# Tuning a nanobody against a YwqK family antitoxin

The starting design is a 121-residue nanobody aimed at a YwqK family toxin-antitoxin system antitoxin from Bacteroidota, possibly a single domain of it.

Target: MLKRMLYLSLMIVFTFNSLSAQKNEVEYKRLTEREKGIYYFNESLYSGSCFENYPNGQKGMEGAFKNGKRDGVWTWYYENGAKKRETVYCEGKIQGVSKIWYKNGNERFK

Starting nanobody: EVQLVESGGGLVQPGGSLRLSCAASGSISSLFLMAWYRQAPGKGRELVAGIFSTGTTEYADSVKGRFTISRDNAKNTLYLQMNSLRPEDTAVYYCAFEGEEGSPYDDPLYWGQGTLVTVSS

Computed backbone of the complex, before any changes:
Amino acid sequence: MLKRMLYLSLMIVFTFNSLSAQKNEVEYKRLTEREKGIYYFNESLYSGSCFENYPNGQKGMEGAFKNGKRDGVWTWYYENGAKKRETVYCEGKIQGVSKIWYKNGNERFK
Amino acid sequence: EVQLVESGGGLVQPGGSLRLSCAASGSISSLFLMAWYRQAPGKGRELVAGIFSTGTTEYADSVKGRFTISRDNAKNTLYLQMNSLRPEDTAVYYCAFEGEEGSPYDDPLYWGQGTLVTVSS
Repeated sequence: MLKRMLYLSLMIVFTFNSLSAQKNEVEYKRLTEREKGIYYFNESLYSGSCFENYPNGQKGMEGAFKNGKRDGVWTWYYENGAKKRETVYCEGKIQGVSKIWYKNGNERFK
Repeated sequence: EVQLVESGGGLVQPGGSLRLSCAASGSISSLFLMAWYRQAPGKGRELVAGIFSTGTTEYADSVKGRFTISRDNAKNTLYLQMNSLRPEDTAVYYCAFEGEEGSPYDDPLYWGQGTLVTVSS
């Protein structure tokens, strides 16, 4: 009884983690901007996560698309890993005021 | 390629005013930020004022209420109106245009050669 309940718990956790790992993520350079501000992966409007790394492997940019348009928080980084820029998009349009930093981590507008 | 040329610098007494201009030539596909920076002797280059592509303006605390940034979209010219100038405003002022690209190492950042502002009695 206990061994079966423990095994079932491990199966549930494993299944949940598997489902959580099944998400679209594509390098920015693999997307095609066929129209201004509208991005495709292969032949379809892209929905999913997006990233681009510096040649040294550090995360340089990350964000998401919905129906081919930038959506949600987009973050750019310096090669040392510090935040460079943070912009929120909705349906491809910038929302609010972007945050921008120097490489040392200080905000550029202070 | 984009070229930026600043003008309007000079010698002015404390409390005086100057208007800086930055004329842009060439082609810029998308802009994110148009800004003025300054660099005083022995110091790093610091952001003074900016206009985001959304039209929102932001200023460094040290210049709020004294400086006004504006743009003439038809002439691709950025302005900085500097009022109530202080000796601490003495610096080389640079115009900078920052492009909107998706790649972290392909973001175009263009600089002018600078124009000197000296505030001295």

All structures and binding outcomes here are computational estimates, and none has been measured. Numbering runs sequentially along each chain, without an antibody numbering scheme.

The nanobody's CDR1 lays Phe32 against target Arg85, Ser98 and Ile100. In CDR2, Phe52 and Glu58 meet target Val97 and Phe109, while framework Tyr37 and Leu47 hydrogen-bond to target Arg108 and Tyr102, respectively. CDR3 reaches target Glu52 and Tyr54 and forms salt bridges with Lys84, Arg85 and Arg108.

Each round makes replacements in the nanobody and is compared with the baseline, the best design so far.

## Round 1: p.Phe32Leu, p.Glu101Ser, p.Pro108Lys

What comes of changing one CDR1 and two CDR3 residues together?

Prediction: The design ranks far lower. Leu32 keeps target Arg85 but loses Ser98 and Ile100, and the nanobody's Glu100 loses its salt bridge to Arg85. Ser101 gains a backbone hydrogen bond to target Trp76, while position 108 makes no lasting contact either way. The lost packing is a plausible cause, though not isolated here.

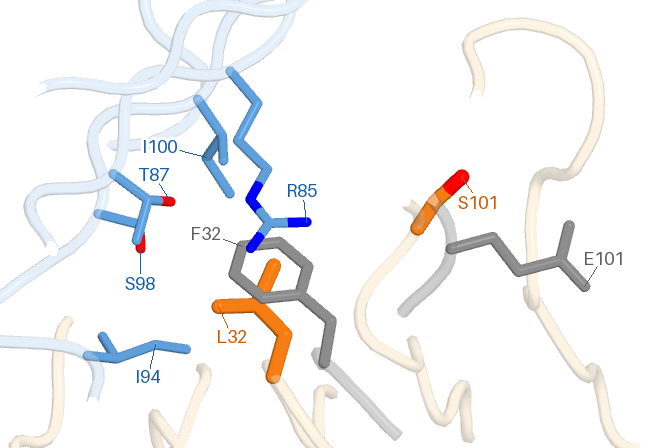
p.Phe32Leu and p.Glu101Ser with target Arg85, Ser98 and Ile100, showing old side chains in gray, new ones in orange and target residues in blue. The close-ups each come from a single predicted structure, whose polar contacts are dashed; the description keeps to bonds found in a majority of the models.

## Round 2: p.Glu58Asp

Does it matter if this CDR2 acid is one carbon shorter?

Prediction: It ranks lower. Glu58 lies against target Val97 and Phe109, whereas Asp58 reaches only Phe109. Shortening probably offers less carbon to this nonpolar patch and brings the charge closer to it.

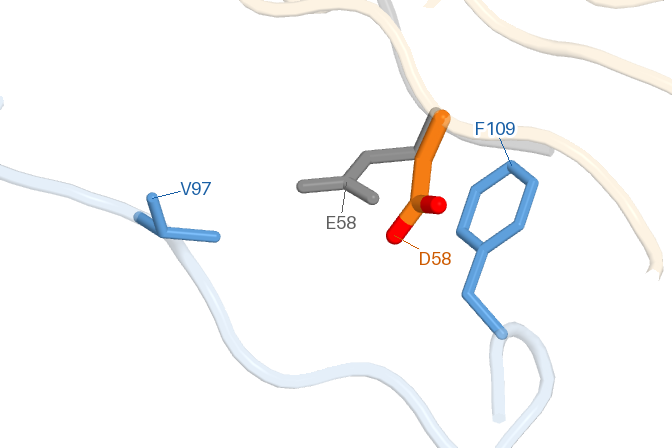
p.Glu58Asp with target Val97 and Phe109.

## Round 3: p.Glu101Met

How does an uncharged, flexible side chain fare here in CDR3?

Prediction: Methionine ranks higher and enters the baseline. Glu101 only grazes target Arg70 and Trp76. Met101 rests against Trp76 and Lys84, and its backbone hydrogen-bonds to Arg70. An aromatic ring and a lysine's carbon stem likely suit methionine better than a carboxylate.

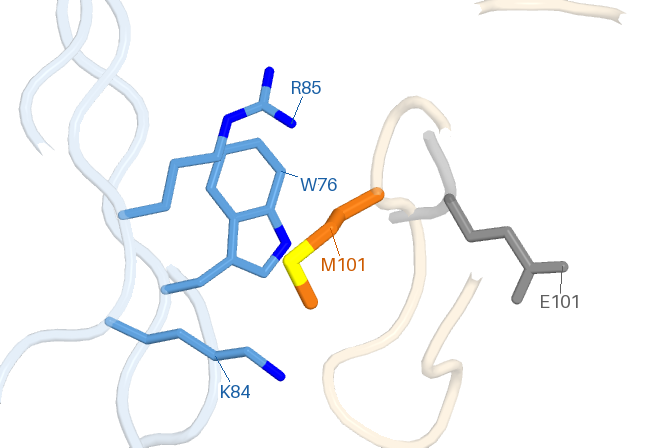
p.Glu101Met with target Trp76, Lys84 and Arg85.

## Round 4: p.Phe32His

Can a smaller, polar ring stand in for phenylalanine in CDR1?

Prediction: Histidine ranks far lower. It hydrogen-bonds to target Arg85 and Ser98 but gives up Phe32's contacts with Ile94 and Ile100. The new bonds apparently cannot repay the lost hydrophobic coverage.

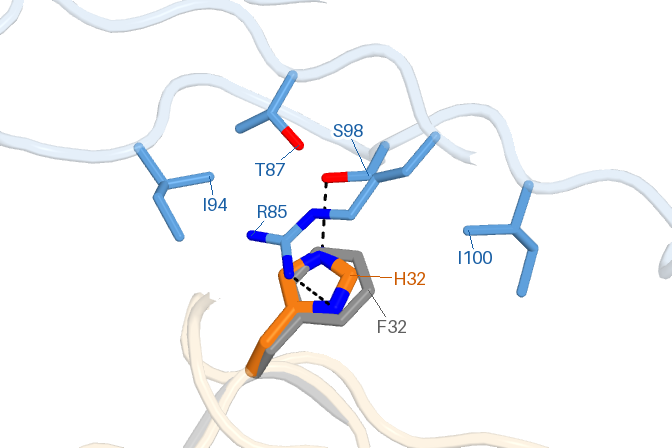
p.Phe32His with target Arg85, Ile94, Ser98 and Ile100.

## Round 5: p.Phe32Leu, p.Thr57Ala, p.Tyr105Phe

What happens when all three CDRs are trimmed?

Prediction: The combination ranks far lower. Leu32 retains only target Arg85, and position 57 stays away from the interface. Phe105 still lies against target Glu52, Tyr54 and Pro55 but, lacking a hydroxyl, loses the bond to Asn53's backbone. Either loss could contribute.

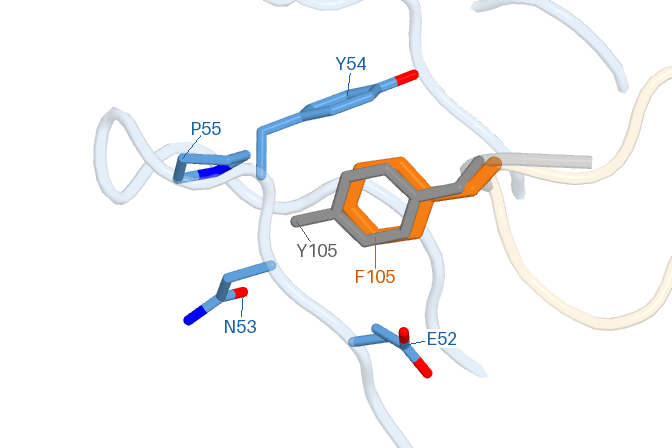
p.Tyr105Phe with target Glu52, Asn53, Tyr54 and Pro55.

## Round 6: p.Gly50Trp

What does the largest side chain do in place of a CDR2 glycine?

Prediction: It ranks far lower. Trp50 leans on target Phe109, which glycine hardly reaches, but the framework hydrogen bonds to target Arg108 and Tyr102 disappear. The bulky ring may wedge the surfaces apart.

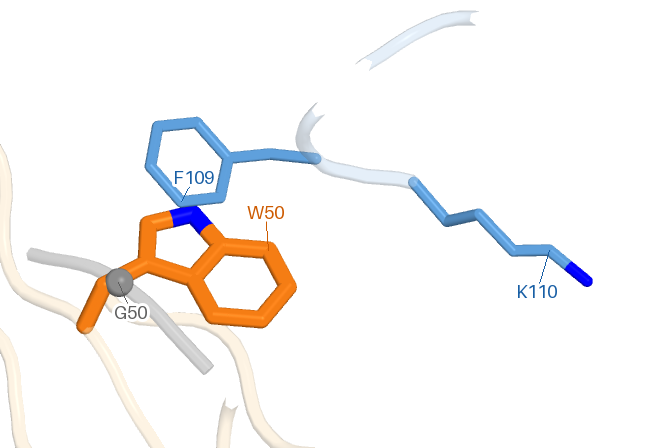
p.Gly50Trp with target Phe109 and Lys110.

## Round 7: p.Ser30Thr, p.Thr54Ser, p.Thr56Ile

How do three replacements of small polar residues in CDR1 and CDR2 add up?

Prediction: The rank is about the same, so the baseline stays. Thr30 hydrogen-bonds to target Lys36, and Ile56 settles against Gly96 and Val97. Ser54, a methyl group smaller, loses target Ile94. Gains and losses may cancel.

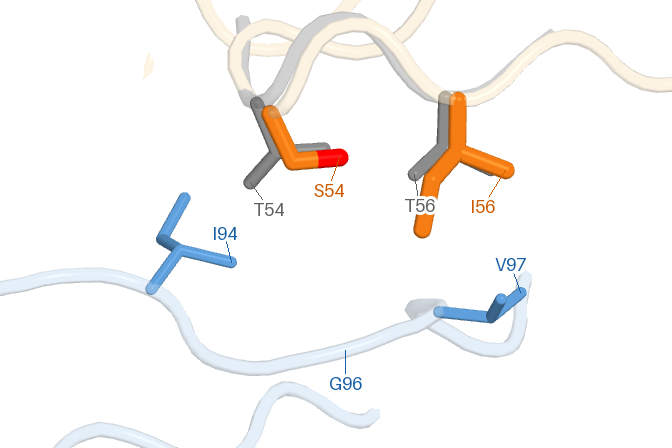
p.Thr56Ile and p.Thr54Ser with target Ile94, Gly96 and Val97.

## Round 8: p.Tyr105Ser

What follows from removing this CDR3 ring?

Prediction: Serine ranks higher and joins Met101 in the baseline. Tyr105 touches target Glu52, Tyr54 and Pro55 and bonds to Asn53's backbone, while Ser105 merely brushes Glu52. Elsewhere, the backbone of nanobody Ser29 gains a hydrogen bond to target Lys36. The local contacts do not explain the improvement; perhaps the loop sits more easily without the ring.

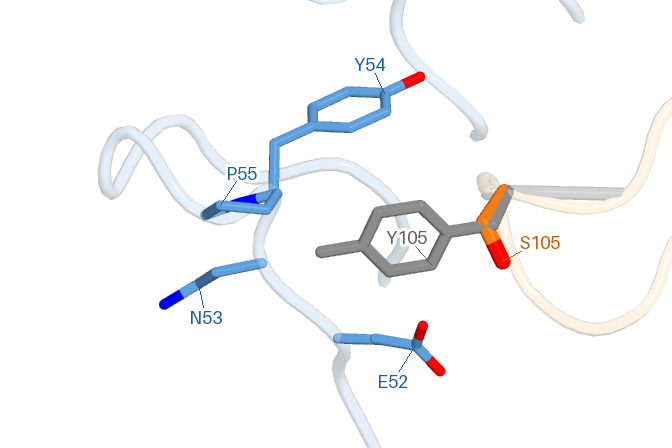
p.Tyr105Ser with target Glu52, Asn53, Tyr54 and Pro55.

## Round 9: p.Ser103Gly

Does this small CDR3 side chain matter?

Prediction: The rank hardly moves, and the baseline is retained. Glycine gives up serine's packing against target Tyr28 and its hydrogen bond to Glu52, suggesting that neither contributes much.

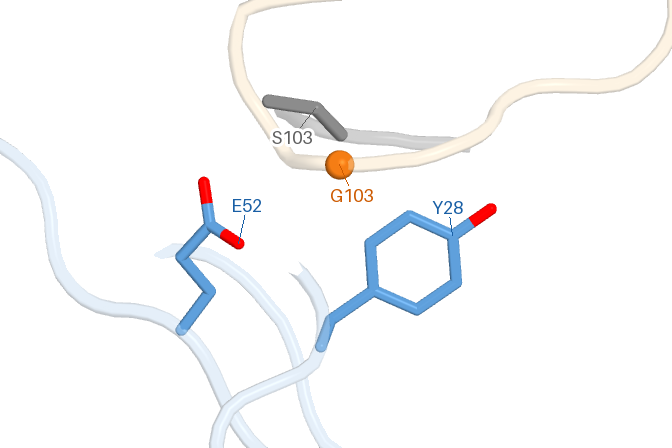
p.Ser103Gly with target Tyr28 and Glu52.

## Round 10: p.Tyr59Asn, p.Gly102Lys, p.Pro104Leu

What if CDR3 trades a glycine and a proline for larger residues, alongside a CDR2 change?

Prediction: The design ranks about level and is not adopted. Lys102 forms a salt bridge with target Glu33, and its backbone bonds to Arg70 where glycine's bonded to Trp76. Leu104 keeps much of proline's packing around target Glu52 and Tyr54, while position 59 remains peripheral. Nanobody Met101 and Ser103 lose hydrogen bonds, so the loop seems to exchange one set of contacts for another.

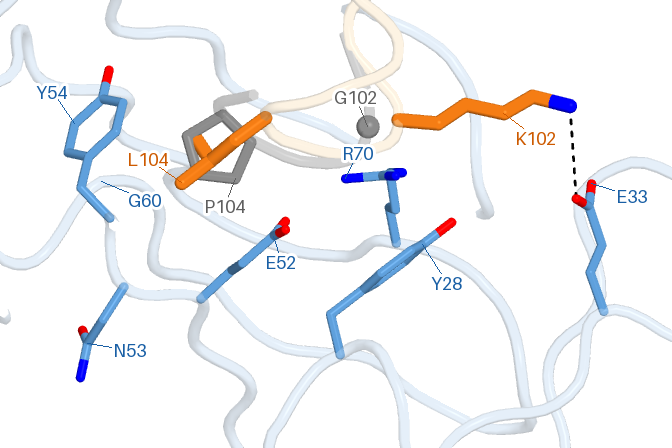
p.Pro104Leu and p.Gly102Lys with target Glu33, Glu52, Tyr54 and Arg70.

## Round 11: p.Phe32Leu

How does leucine fare here on its own?

Prediction: It ranks lower. Leu32 touches target Arg85, Ile94 and Ser98 but misses Ile100, and framework Leu47 loses its bond to target Tyr102. Hydrophobicity alone seems insufficient without the ring's reach.

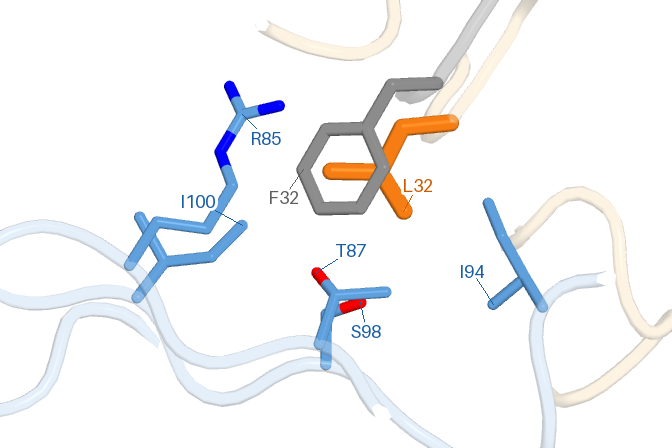
p.Phe32Leu with target Arg85, Ile94, Ser98 and Ile100.

## Round 12: p.Thr56Ile, p.Glu58Lys, p.Ser103Lys

What do two lysines and an isoleucine do across CDR2 and CDR3?

Prediction: They leave the rank essentially unchanged, and the baseline stands. Position 56 still meets target Val97, and Lys58 meets Phe109 as glutamate does. Lys103 keeps target Tyr28 but drops the bond to Glu52. The tolerated charge reversal hints that position 58 works through its carbon stem.

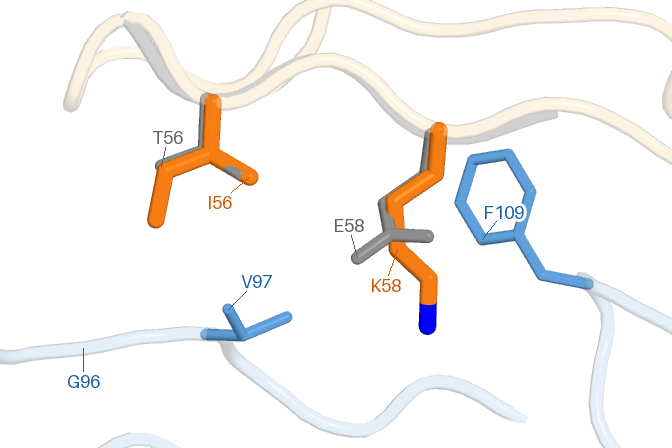
p.Glu58Lys and p.Thr56Ile with target Val97 and Phe109.

## Round 13: p.Glu98Thr, p.Ser103Ala, p.Pro104Phe

How does CDR3 respond to losing an acid and a hydroxyl while gaining an aromatic ring?

Prediction: The design ranks far lower, and no reliable binding arrangement emerges. In the baseline, Glu98 pairs with target Arg108, Ser103 bonds to Glu52, and Pro104 nestles among Glu52, Tyr54, Gly60 and Met61. Since position 103 tolerates glycine, the lost charge or added bulk is the likelier cause, but neither is tested alone.

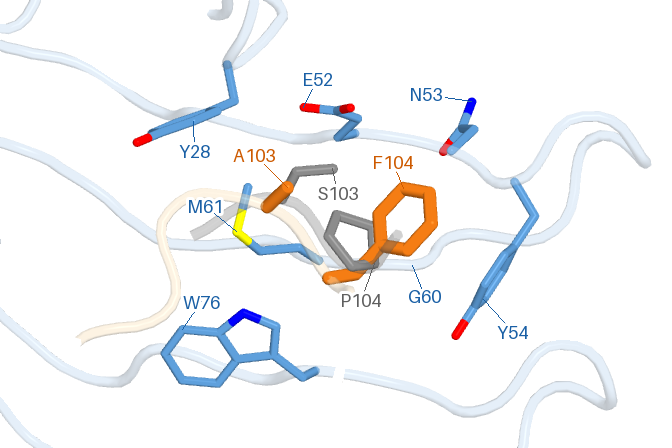
p.Pro104Phe and p.Ser103Ala with target Tyr28, Glu52, Tyr54 and Met61.

## Round 14: p.Ser29Asp, p.Glu58Val, p.Ser105Lys

What results from changing a charge in each CDR?

Prediction: The trio ranks higher and is carried into the baseline. Lys105 forms a salt bridge with target Glu52, which serine scarcely reaches, and nanobody Asp107 pairs with target Lys84. Val58 keeps the Phe109 contact using a nonpolar side chain, while Asp29 loses serine's backbone bond to target Lys36. Charge pairing and hydrophobic packing may both help; their shares are unknown.

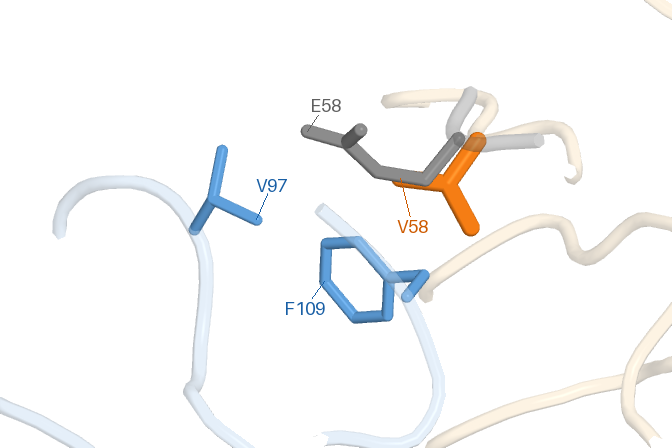
p.Glu58Val with target Val97 and Phe109.

## Round 15: p.Val58Ile

Does one more carbon make a difference in CDR2?

Prediction: The two rank about equally, so valine stays. Both rest against target Phe109 and apparently provide enough nonpolar surface.

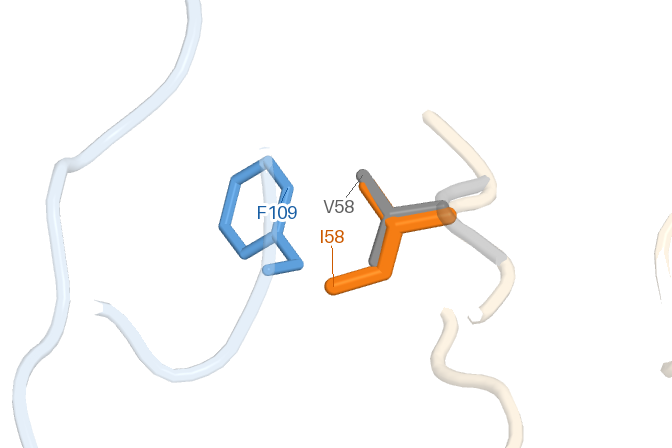
p.Val58Ile with target Phe109.

## Round 16: p.Val58Thr

What about a similar shape carrying a hydroxyl?

Prediction: Threonine ranks lower. It still touches target Phe109, but framework Leu47 loses target Tyr102 and Arg108, and the bridge from nanobody Asp107 to target Lys84 disappears. As with aspartate, a polar group close to the backbone seems a poor match for Phe109.

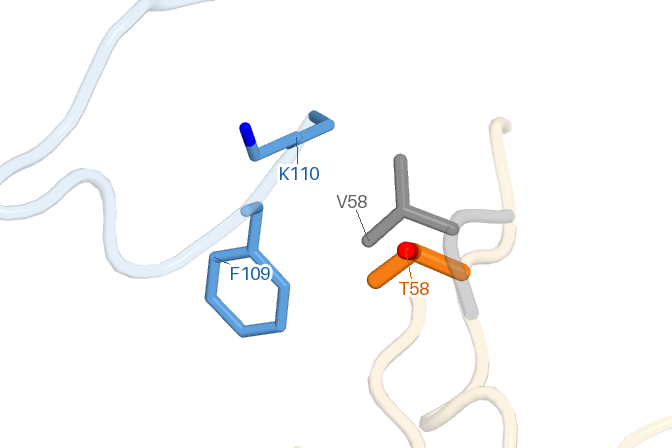
p.Val58Thr with target Phe109 and Lys110.

## Round 17: p.Ser53Tyr

How does a large aromatic residue fare at this CDR2 position?

Prediction: Tyrosine ranks far lower. Ser53 skims target Ile94, but Tyr53 finds no stable partner, and neighboring Thr54 loses its hold on Ile94. The ring may displace the loop.

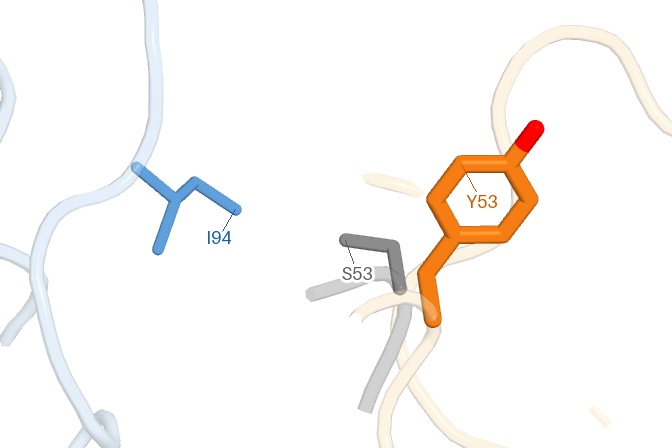
p.Ser53Tyr with target Ile94.

## Round 18: p.Phe32Ile

Can a branched hydrophobic residue do the CDR1 ring's job?

Prediction: This design ranks far lower. Ile32 keeps target Arg85 and Ile94 but loses Ser98 and Ile100, and framework Leu47 lets go of target Tyr102 and Arg108. Every substitute tried at position 32 misses Ile100, suggesting that phenylalanine's span matters.

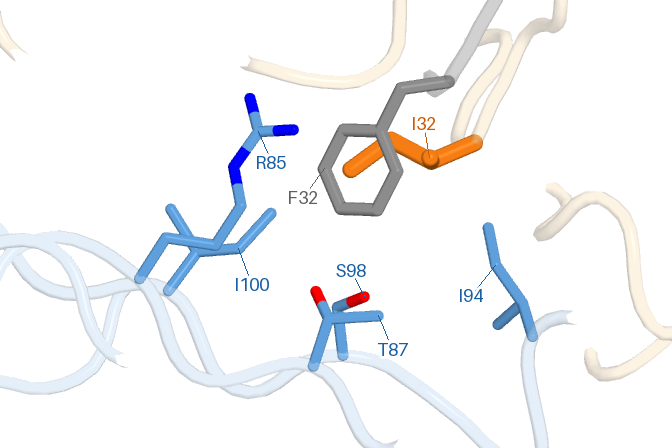
p.Phe32Ile with target Arg85, Ile94, Ser98 and Ile100.

## Round 19: p.Asp29Ile

What happens when this CDR1 acid becomes hydrophobic?

Prediction: The rank is much the same, and aspartate stays. Asp29 only grazes target Lys36, and Ile29 has no persistent contact. Nanobody Ser30 gains a bond to Lys36, while Glu100 loses its bridge to target Arg70. Position 29 appears to contribute little directly.

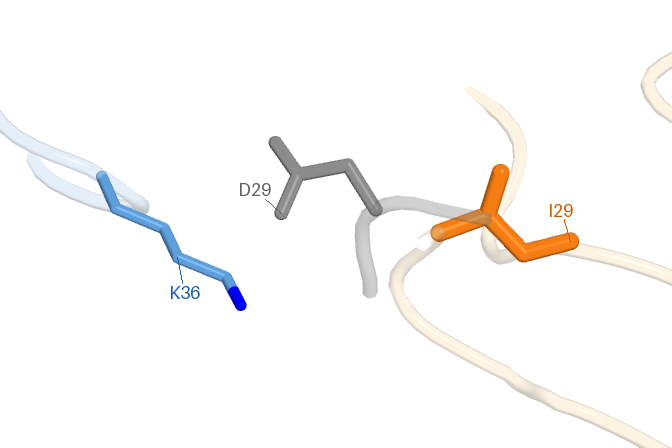
p.Asp29Ile with target Lys36.

## The resulting design

The best design comes from round 14 and differs from the start by p.Ser29Asp, p.Glu58Val, p.Glu101Met and p.Tyr105Lys. It ranks far higher than the starting nanobody, with a confidently predicted interface.

Final nanobody: EVQLVESGGGLVQPGGSLRLSCAASGSIDSLFLMAWYRQAPGKGRELVAGIFSTGTTVYADSVKGRFTISRDNAKNTLYLQMNSLRPEDTAVYYCAFEGEMGSPKDDPLYWGQGTLVTVSS

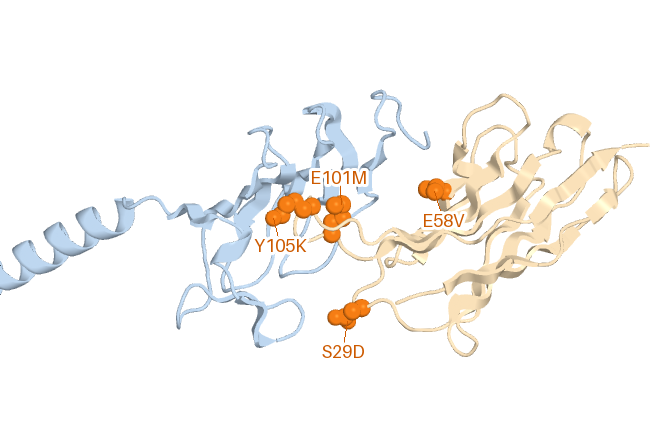
The whole final complex, with the target in pale blue, the nanobody in pale orange and side chains that differ from the start as orange spheres.

## What this target wants from a binder

The predictions favor phenylalanine at nanobody position 32, spanning target Arg85, Ile94, Ser98 and Ile100. They favor methionine at 101 against target Trp76 and Lys84, and valine or isoleucine at 58 against Phe109. At 105, serine outranks tyrosine, and lysine can pair with target Glu52, although its benefit is seen only in combination.

Around these sites, the modelled interface keeps nanobody Phe52 on target Val97 and Phe109, Pro104 against target Glu52 and Tyr54, and framework Tyr37 and Leu47 bonded to target Arg108 and Tyr102. The nanobody's acidic Glu100 and Asp107 complement target Arg70, Arg85 and Lys84. Positions 29 and 103 appear more forgiving.

The predictions disfavor leucine, isoleucine or histidine at 32, short polar side chains at 58, and bulky rings at 50 or 53. They also caution against changing Glu98, Ser103 and Pro104 together. A new contact is best judged by what it costs the rest of the interface.